# Nanobody substitutions against gluconokinase

Our target is gluconokinase from Pseudooctadecabacter: MKIVVMGVAGCGKTTLGVAAAQELEAVFIDADDLHPQDNIDHMSAGKPLTDEMRWPWLDACGEALRSHDRIVLGCSALRRSYRDHLRNYVPDFRLVYPRVTEETIRDRFKRRTGHFMPERLISSQFRTLEPPTIDENPILMPASLPVQRAARLVASIVLAK

Our starting binder is this nanobody, numbered sequentially: QVQLVESGGGLVQAGGSLRLSCAASGSRFVINAMGWYRQAPGKQRDFLAVIVFDGDTNYADSVKGRFTISRDNAKNTAYLQMNSLKVEDTAVYYCAALRSFSSDLIYWGQGTQVTVSS

Predicted structure:
């Protein structure tokens, strides 16, 4: 049982991922815990990661998916090529996509924390985002669904397979 | 799990200065954004300042020119230098952190009291 919850910051992927892992008696892993030391050092110097630096990180994510029998991985995975890289490790993982608009994300951050998230970073994530296509067989999750109901729905769909 | 601990609060006379610190623990990864908020008795929690791991900053209009946010990425620590303090700055000051831009979770400290006397 292998699940990836993808999406932009503020979409609910961590909250949903933790809740879904609880429903499925699976481990939850945050992909940001899997960065190699070189990536940590690069960002400590104030530099954003490059795509070249993402591949070793995605290798670690894929290995985590492969090595755990029951896992929910929280990973932004914004580009199709990143998701395809994970499929090299686990070809049949289920992709969960909490679908939210850029406007909804801006409103969520504004309501929760005021102007905590810089608007340029929200825009950059949406420019990077390649939404899942039908051939990826995604579980599309409505933004309006309460997290516990969304988690039970994910578990129901995954277990029916 | 990220834990935030604020320090540097206290009593200060109007016109004085304080420097607050917020140390984040429990993350090997650099905290992408760290910020400061405050809450006076009976009021809503107000945003003050945020700093991104790349050095980009944003300030509330009410504190521009008086408060300066900075950070040490290696220590996952943020600082708020507060100058020209006014009685109206009296509040509990909270640190907040967004561990990663791919994360949904905002972490909060327990707060530190700042009291500005006339």
């Amino acid at each position: 049982m292998k699940i990836v919850v993808m999406g932009v910051a503020g979409c609910g992927k961590t909250t949903l991922g933790v809740a879904a892992a609880q429903e499925l008696e699976a481990v939850f892993i945050d992909a940001d815990d899997l960065h190699p030391q070189d990536n940590i050092d690069h960002m400590s110097a104030g530099k954003p990661l490059t795509d070249e630096m993402r591949w070793p990180w995605l290798d670690a994510c894929g290995e985590a998916l492969r090595s755990h029998d029951r896992i929910v991985l929280g990973c932004s995975a914004l580009r199709r090529s990143y998701r395809d890289h994970l499929r090299n490790y686990v070809p049949d993982f289920r992709l969960v996509y909490p679908r939210v608009t850029e406007e909804t994300i801006r409103d969520r951050f504004k309501r929760r924390t005021g102007h905590f998230m810089p608007e340029r970073l929200i825009s950059s994530q949406f420019r990077t985002l390649e939404p899942p296509t039908i051939d990826e067989n995604p579980i599309l999750m409505p933004a309006s669904l309460p997290v516990q109901r969304a988690a039970r729905l994910v578990a129901s769909i995954v277990l029916a397979k | 799990q990220v834990q935030l601990v604020e320090s540097g609060g206290g009593l200060v006379q109007a016109g004085g200065s304080l420097r607050l610190s917020c140390a984040a623990s429990g993350s090997r990864f650099v905290i992408n954004a760290m910020g400061w908020y405050r809450q006076a008795p009976g009021k809503q929690r107000d945003f003050l300042a945020v700093i991104v791991f790349d050095g980009d900053t944003n300030y509330a209009d009410s504190v521009k020119g008086r408060f300066t946010i900075s950070r040490d990425n290696a220590k996952n620590t943020a600082y708020l230098q507060m100058n020209s303090l006014k009685v109206e700055d009296t509040a509990v000051y909270y640190c907040a952190a967004l561990r990663s831009f791919s994360s949904d979770l905002i972490y909060w400290g327990q707060g530190t009291q700042v009291t500005v006397s006339s």

Every structure and binding change here comes from computation, and none has been checked by measurement.

## Round 1: F29Y+S100P

With F29Y+S100P, predicted affinity is lower than at the start, so we keep the original. The binder's Phe29, in CDR1, lay against target His35 and Met43, and its Ser100, in CDR3, hydrogen-bonded to target Asp32. Proline cannot donate that bond, but the variant cannot be placed reliably, so the cause stays uncertain.

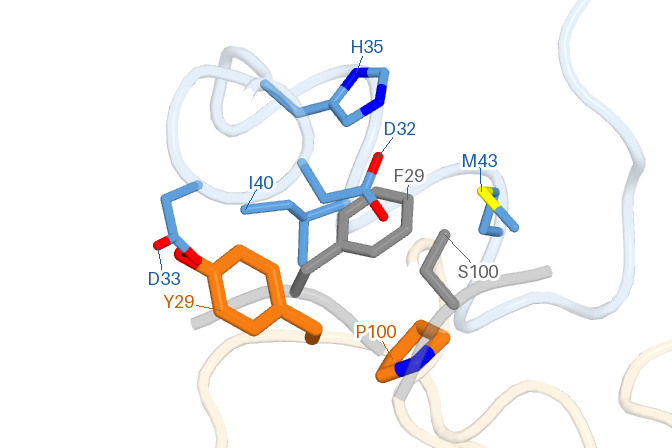
F29Y+S100P near target Asp32, His35 and Met43, with old side chains gray, new ones orange and target residues blue. Throughout, dashed lines are the polar contacts of just the one model drawn; the text goes by what most predictions agree on, which may be fewer bonds.

## Round 2: F29L

After F29L, predicted binding is on par with the starting design, which stays. Leucine keeps target His35 and trades Met43 for Asp32, so an aromatic ring seems dispensable here.

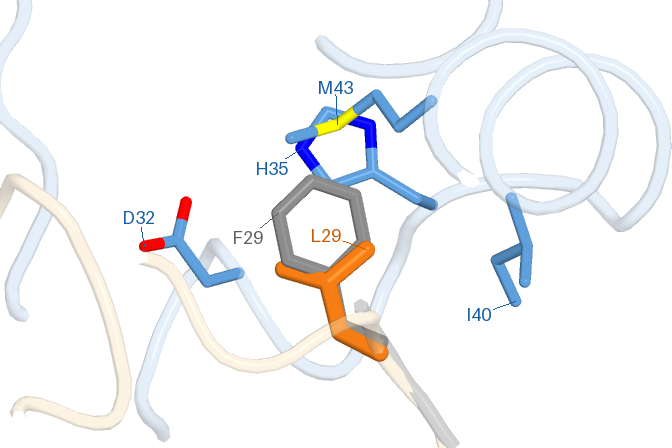
F29L beside target Asp32, His35 and Met43.

## Round 3: A33L

For A33L, the computed verdict is strongly favorable, and we carry it forward. In CDR1, alanine reached only target Phe116; leucine adds Met117 and Pro118. The binder's Phe47 also gains Phe116, although its Val52 and Phe101 lose some packing. The larger side chain probably fills space against this hydrophobic loop.

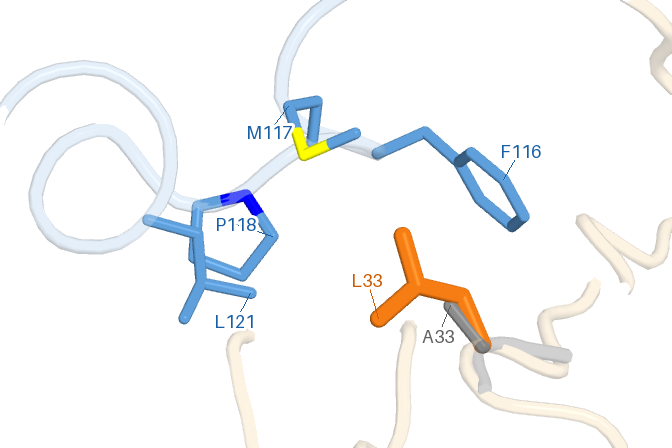
A33L beside target Phe116, Met117 and Pro118.

## Round 4: D54G+S100E

With D54G+S100E, predicted affinity falls far below the best design so far, and we drop both. Glycine removes a CDR2 salt bridge to target Arg120, while glutamate puts negative charge where serine bonded to target Asp32. Either could hurt, but there is no trustworthy model of the complex to inspect.

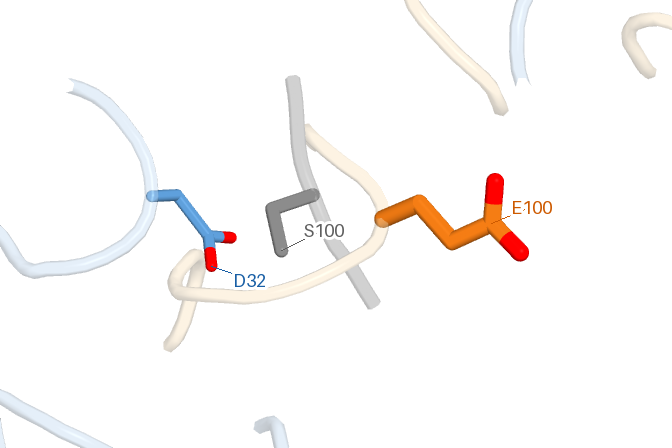
S100E beside target Asp32.

## Round 5: F29L+V52L

After F29L+V52L, modelled binding is worse, so neither is kept. The binder's Leu52, in CDR2, rests on target Pro118, which valine only grazed, but its Leu29 loses the packing on target His35 and Met43. Since F29L alone was tolerated earlier, the extra bulk at 52 may be shifting the fit.

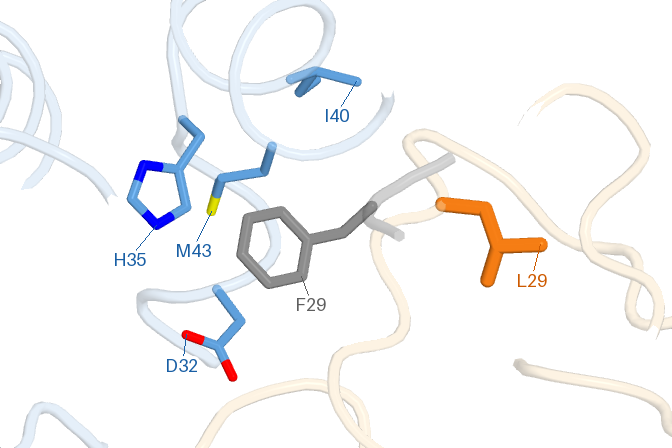
F29L near target His35, Ile40 and Met43.

## Round 6: F101T

For F101T, the prediction is neutral, and we leave it aside. This CDR3 position keeps its backbone hydrogen bond to target Gln125, gives up packing on Leu121, and gains bonds to Gln125 and the Ala9 backbone. The trade looks roughly even.

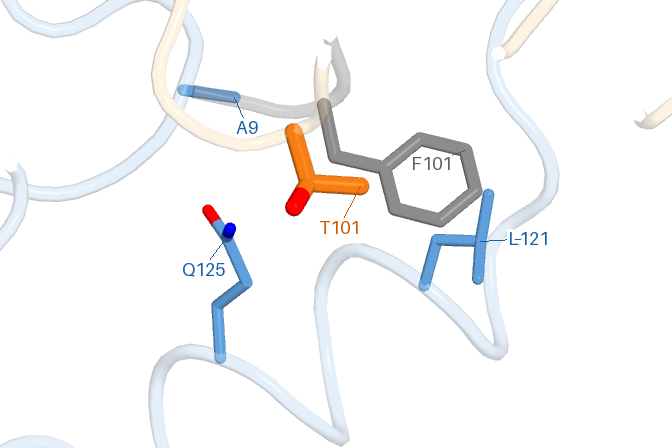
F101T near target Ala9, Leu121 and Gln125.

## Round 7: L98M+F101T

With L98M+F101T, predicted affinity is higher, and we keep both. In CDR3, Leu98 touched target Phe116; the longer, flexible methionine reaches Phe109 and Met117. The binder's Thr101 contacts target Leu121 and Gln125 much as phenylalanine did. Because F101T alone was neutral, methionine is the likely contributor, perhaps helped by its partner.

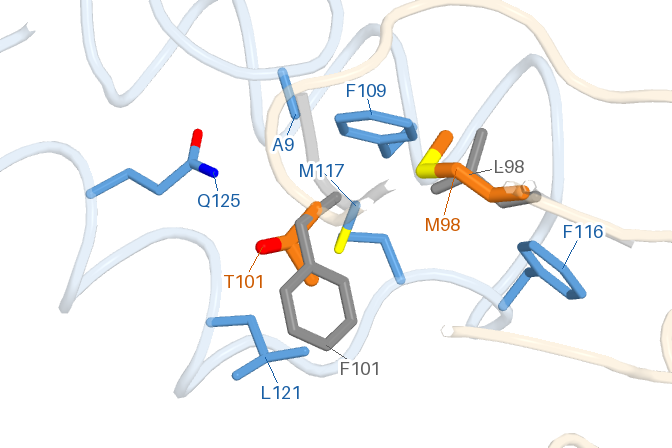
L98M+F101T near target Phe109, Met117, Leu121 and Gln125.

## Round 8: F29L+N32G

After F29L+N32G, predicted binding is better, and this becomes the best design so far. Leucine keeps target His35 and Met43, exchanging Ile40 for Asp32. The binder's Asn32 only brushed target Met43, and glycine makes no lasting contact. Elsewhere, binder Asn58 and Asp104 gain hydrogen bonds to the backbone of target His115 and Gly10, respectively. Glycine may let CDR1 settle differently, though we never see it alone.

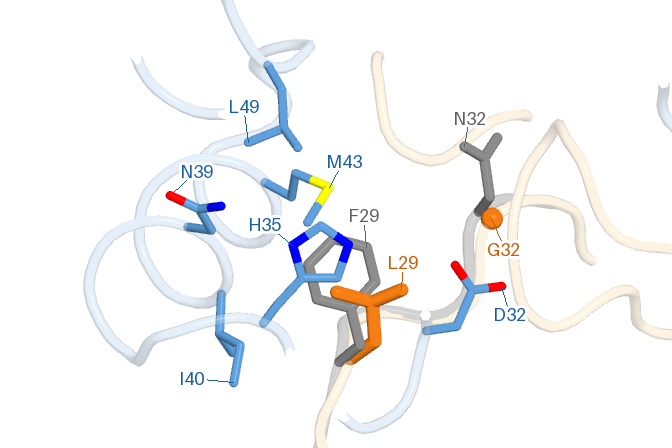
F29L+N32G near target Asp32, His35, Ile40 and Met43.

## Round 9: L33Y+F53L

For L33Y+F53L, the computed effect is strongly unfavorable, and we discard both. Tyrosine extends position 33's reach to target Pro118 and Leu121. But in CDR2, Phe53 covered target Met43, Gly46, Lys47 and Pro48, and leucine keeps only Met43. The binder's Leu29 also loses its packing. Tyrosine may be too big, leucine too small, or both.

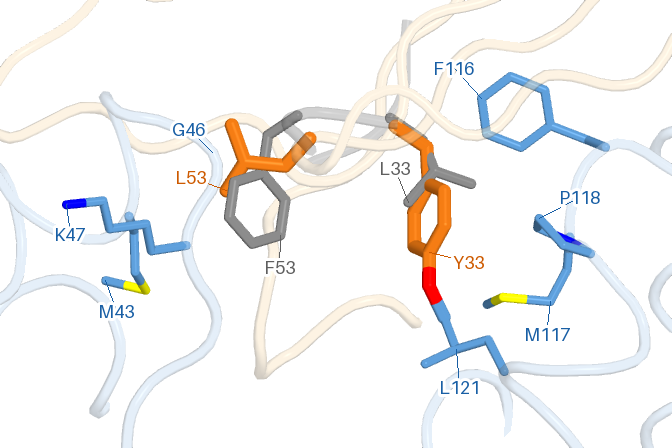
L33Y+F53L near target Met43, Gly46, Lys47, Phe116 and Pro118.

## Round 10: G35F+D104S

With G35F+D104S, predicted affinity is far lower, so we move on without them. The binder's Asp104, in CDR3, hydrogen-bonded along the target backbone from Gly10 to Thr14 and formed a salt bridge with Lys13. Such a glycine-rich loop suits an anion, and serine merely touches Gly10. In CDR1, the new Phe35 meets target Thr113, while binder Leu33 and Tyr37 lose target Phe116. Both substitutions plausibly cost something.

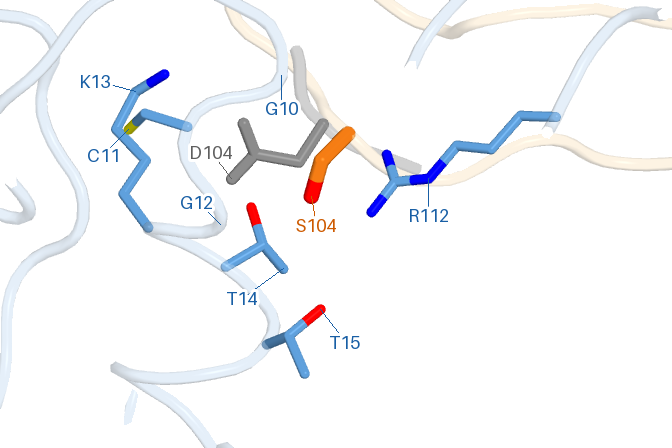
D104S beside the target loop from Gly10 to Thr15.

## Round 11: V50M+L105N

After V50M+L105N, modelled binding matches the best design so far, which stands. Methionine in CDR2 keeps valine's contact with target Phe116 and adds Pro118, while asparagine in CDR3 largely gives up leucine's packing on target Thr14. These effects may be small, or may cancel.

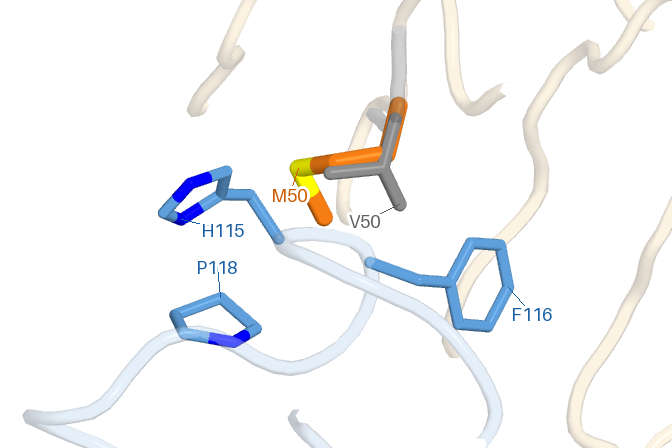
V50M near target His115, Phe116 and Pro118.

## Round 12: M98L+T101F

For M98L+T101F, the prediction is strongly unfavorable, so Met98 and Thr101 stay in the binder. Leucine keeps target Phe116 but loses Phe109 and Met117, while position 101's contacts are unchanged. Binder Ser103 and Asp104 also lose bonds to the target's glycine-rich loop, suggesting that the reverted pair had helped seat CDR3.

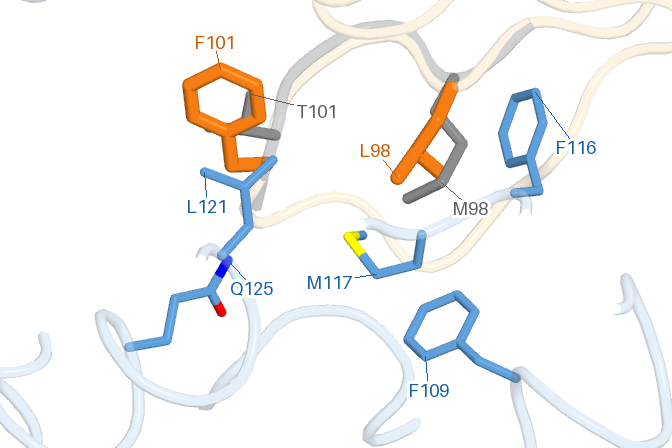
M98L+T101F near target Phe109, Phe116, Met117 and Leu121.

## Round 13: R28K+L105V

With R28K+L105V, predicted affinity is similar, and we adopt neither. The binder's Arg28, in CDR1, bonded to the backbone of target Asp33 and His35 and lay on Ile40; lysine just skims Ile40. Valine, like leucine, packs on target Thr14. Apparently those arginine bonds are expendable.

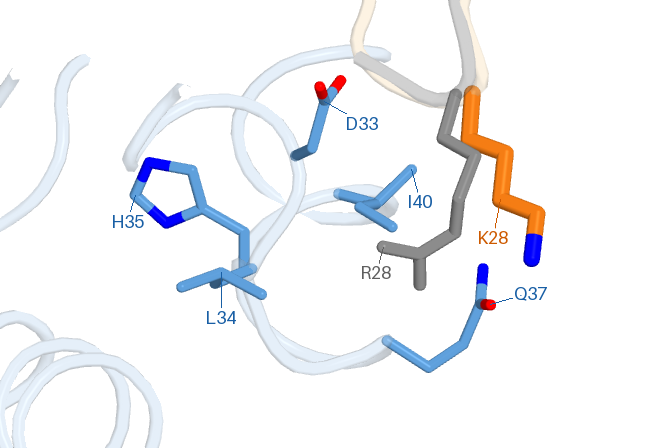
R28K near target Asp33, His35 and Ile40.

## Round 14: R28D+I106D

After R28D+I106D, predicted binding is far worse, and both go. Aspartate at 28 loses the same bonds lysine did, but also reverses the charge near target Asp33. In CDR3, Asp106 swaps isoleucine's packing on target Thr113 for a salt bridge to Arg112. Repulsion or the cost of burying a charge could explain the drop.

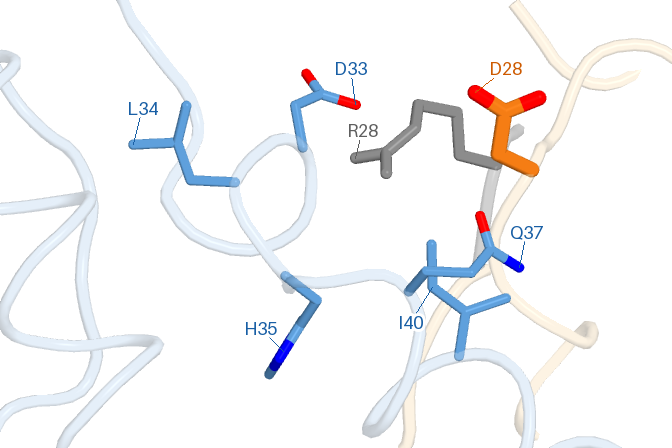
R28D near target Asp33, His35 and Ile40.

## Round 15: L29Y+S103V

For L29Y+S103V, the computed effect is strongly unfavorable, and we keep neither. Tyrosine touches only target Ile40, abandoning leucine's Asp32, His35 and Met43. In CDR3, valine loses serine's backbone bond to target Gly10, and binder Asp104 loses its bonds to Gly10 and Cys11. Branching at 103 may distort the loop, but we cannot separate that from tyrosine's effect.

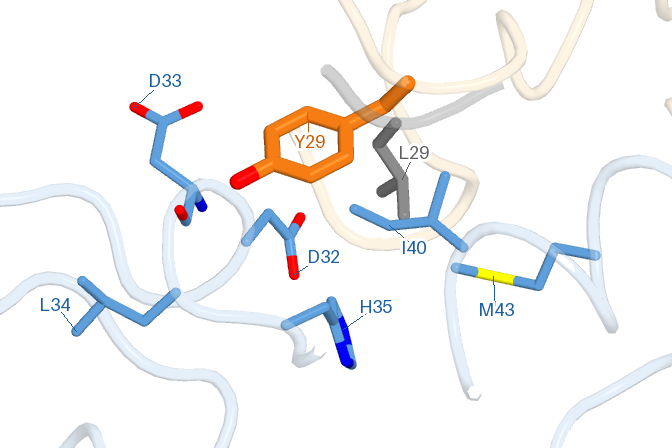
L29Y near target Asp32, His35, Ile40 and Met43.

## Round 16: M98K+I106V

With M98K+I106V, predicted affinity is lower, so both are set aside. Lysine retains target Phe116 but loses methionine's Phe109 and Met117, and the shorter valine no longer holds target Thr113. The binder's Arg99 also loses its salt bridge to target Asp30. A charge probably fits poorly in this hydrophobic patch, though valine may share the cost.

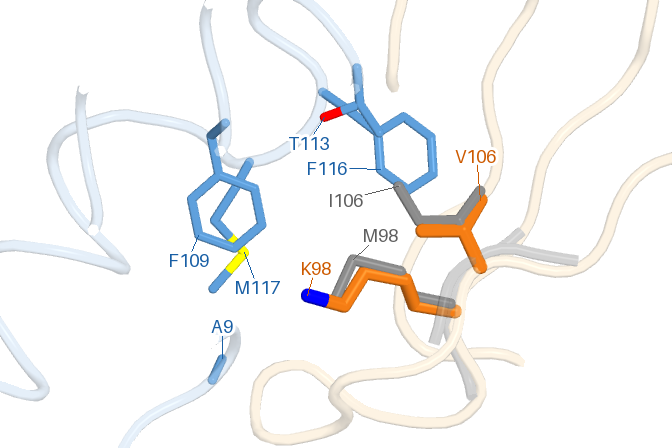
M98K+I106V near target Phe109, Thr113, Phe116 and Met117.

## What this target wants

The best design overall comes from round 8 and carries F29L+N32G+A33L+L98M+F101T. It is predicted to bind far better than the start, with a confidently modelled interface.

Here is its sequence: QVQLVESGGGLVQAGGSLRLSCAASGSRLVIGLMGWYRQAPGKQRDFLAVIVFDGDTNYADSVKGRFTISRDNAKNTAYLQMNSLKVEDTAVYYCAAMRSTSSDLIYWGQGTQVTVSS

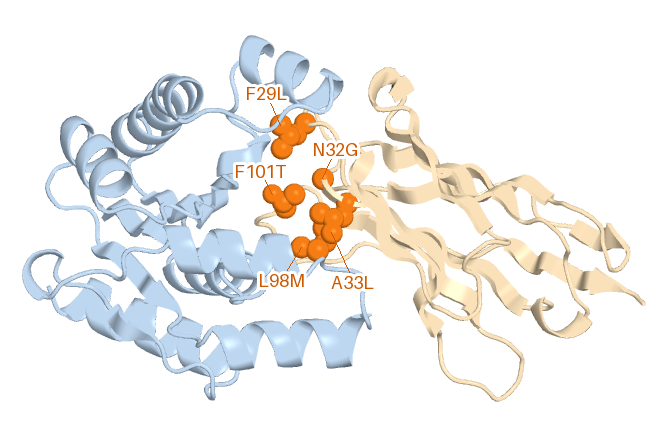
The final complex, with the target pale blue, the binder pale orange and side chains that differ from the start as orange spheres.

So what do the predictions favor? First, hydrophobic side chains around target Phe109, Phe116 and Met117: leucine at binder position 33, our clearest single gain, and methionine at 98, paired with Thr101. Second, the binder's Asp104 in the target's glycine-rich loop, with a small serine at 103. Third, cover for target Met43 from binder Leu29, with glycine at 32, and from aromatic Phe53. The models also retain salt bridges from binder Arg99 to target Asp30 and Asp33, and from binder Asp54 and Asp56 to target Arg120.

Binder positions 50 and 105 look tolerant, and 28 accepts lysine. The predictions discourage tyrosine at 29 or 33, extra bulk at 35 or 52, replacing Ser100 with proline or glutamate, acids at 28 or 106, and lysine at 98. Each of those warnings comes from a paired substitution, so treat them as suspects.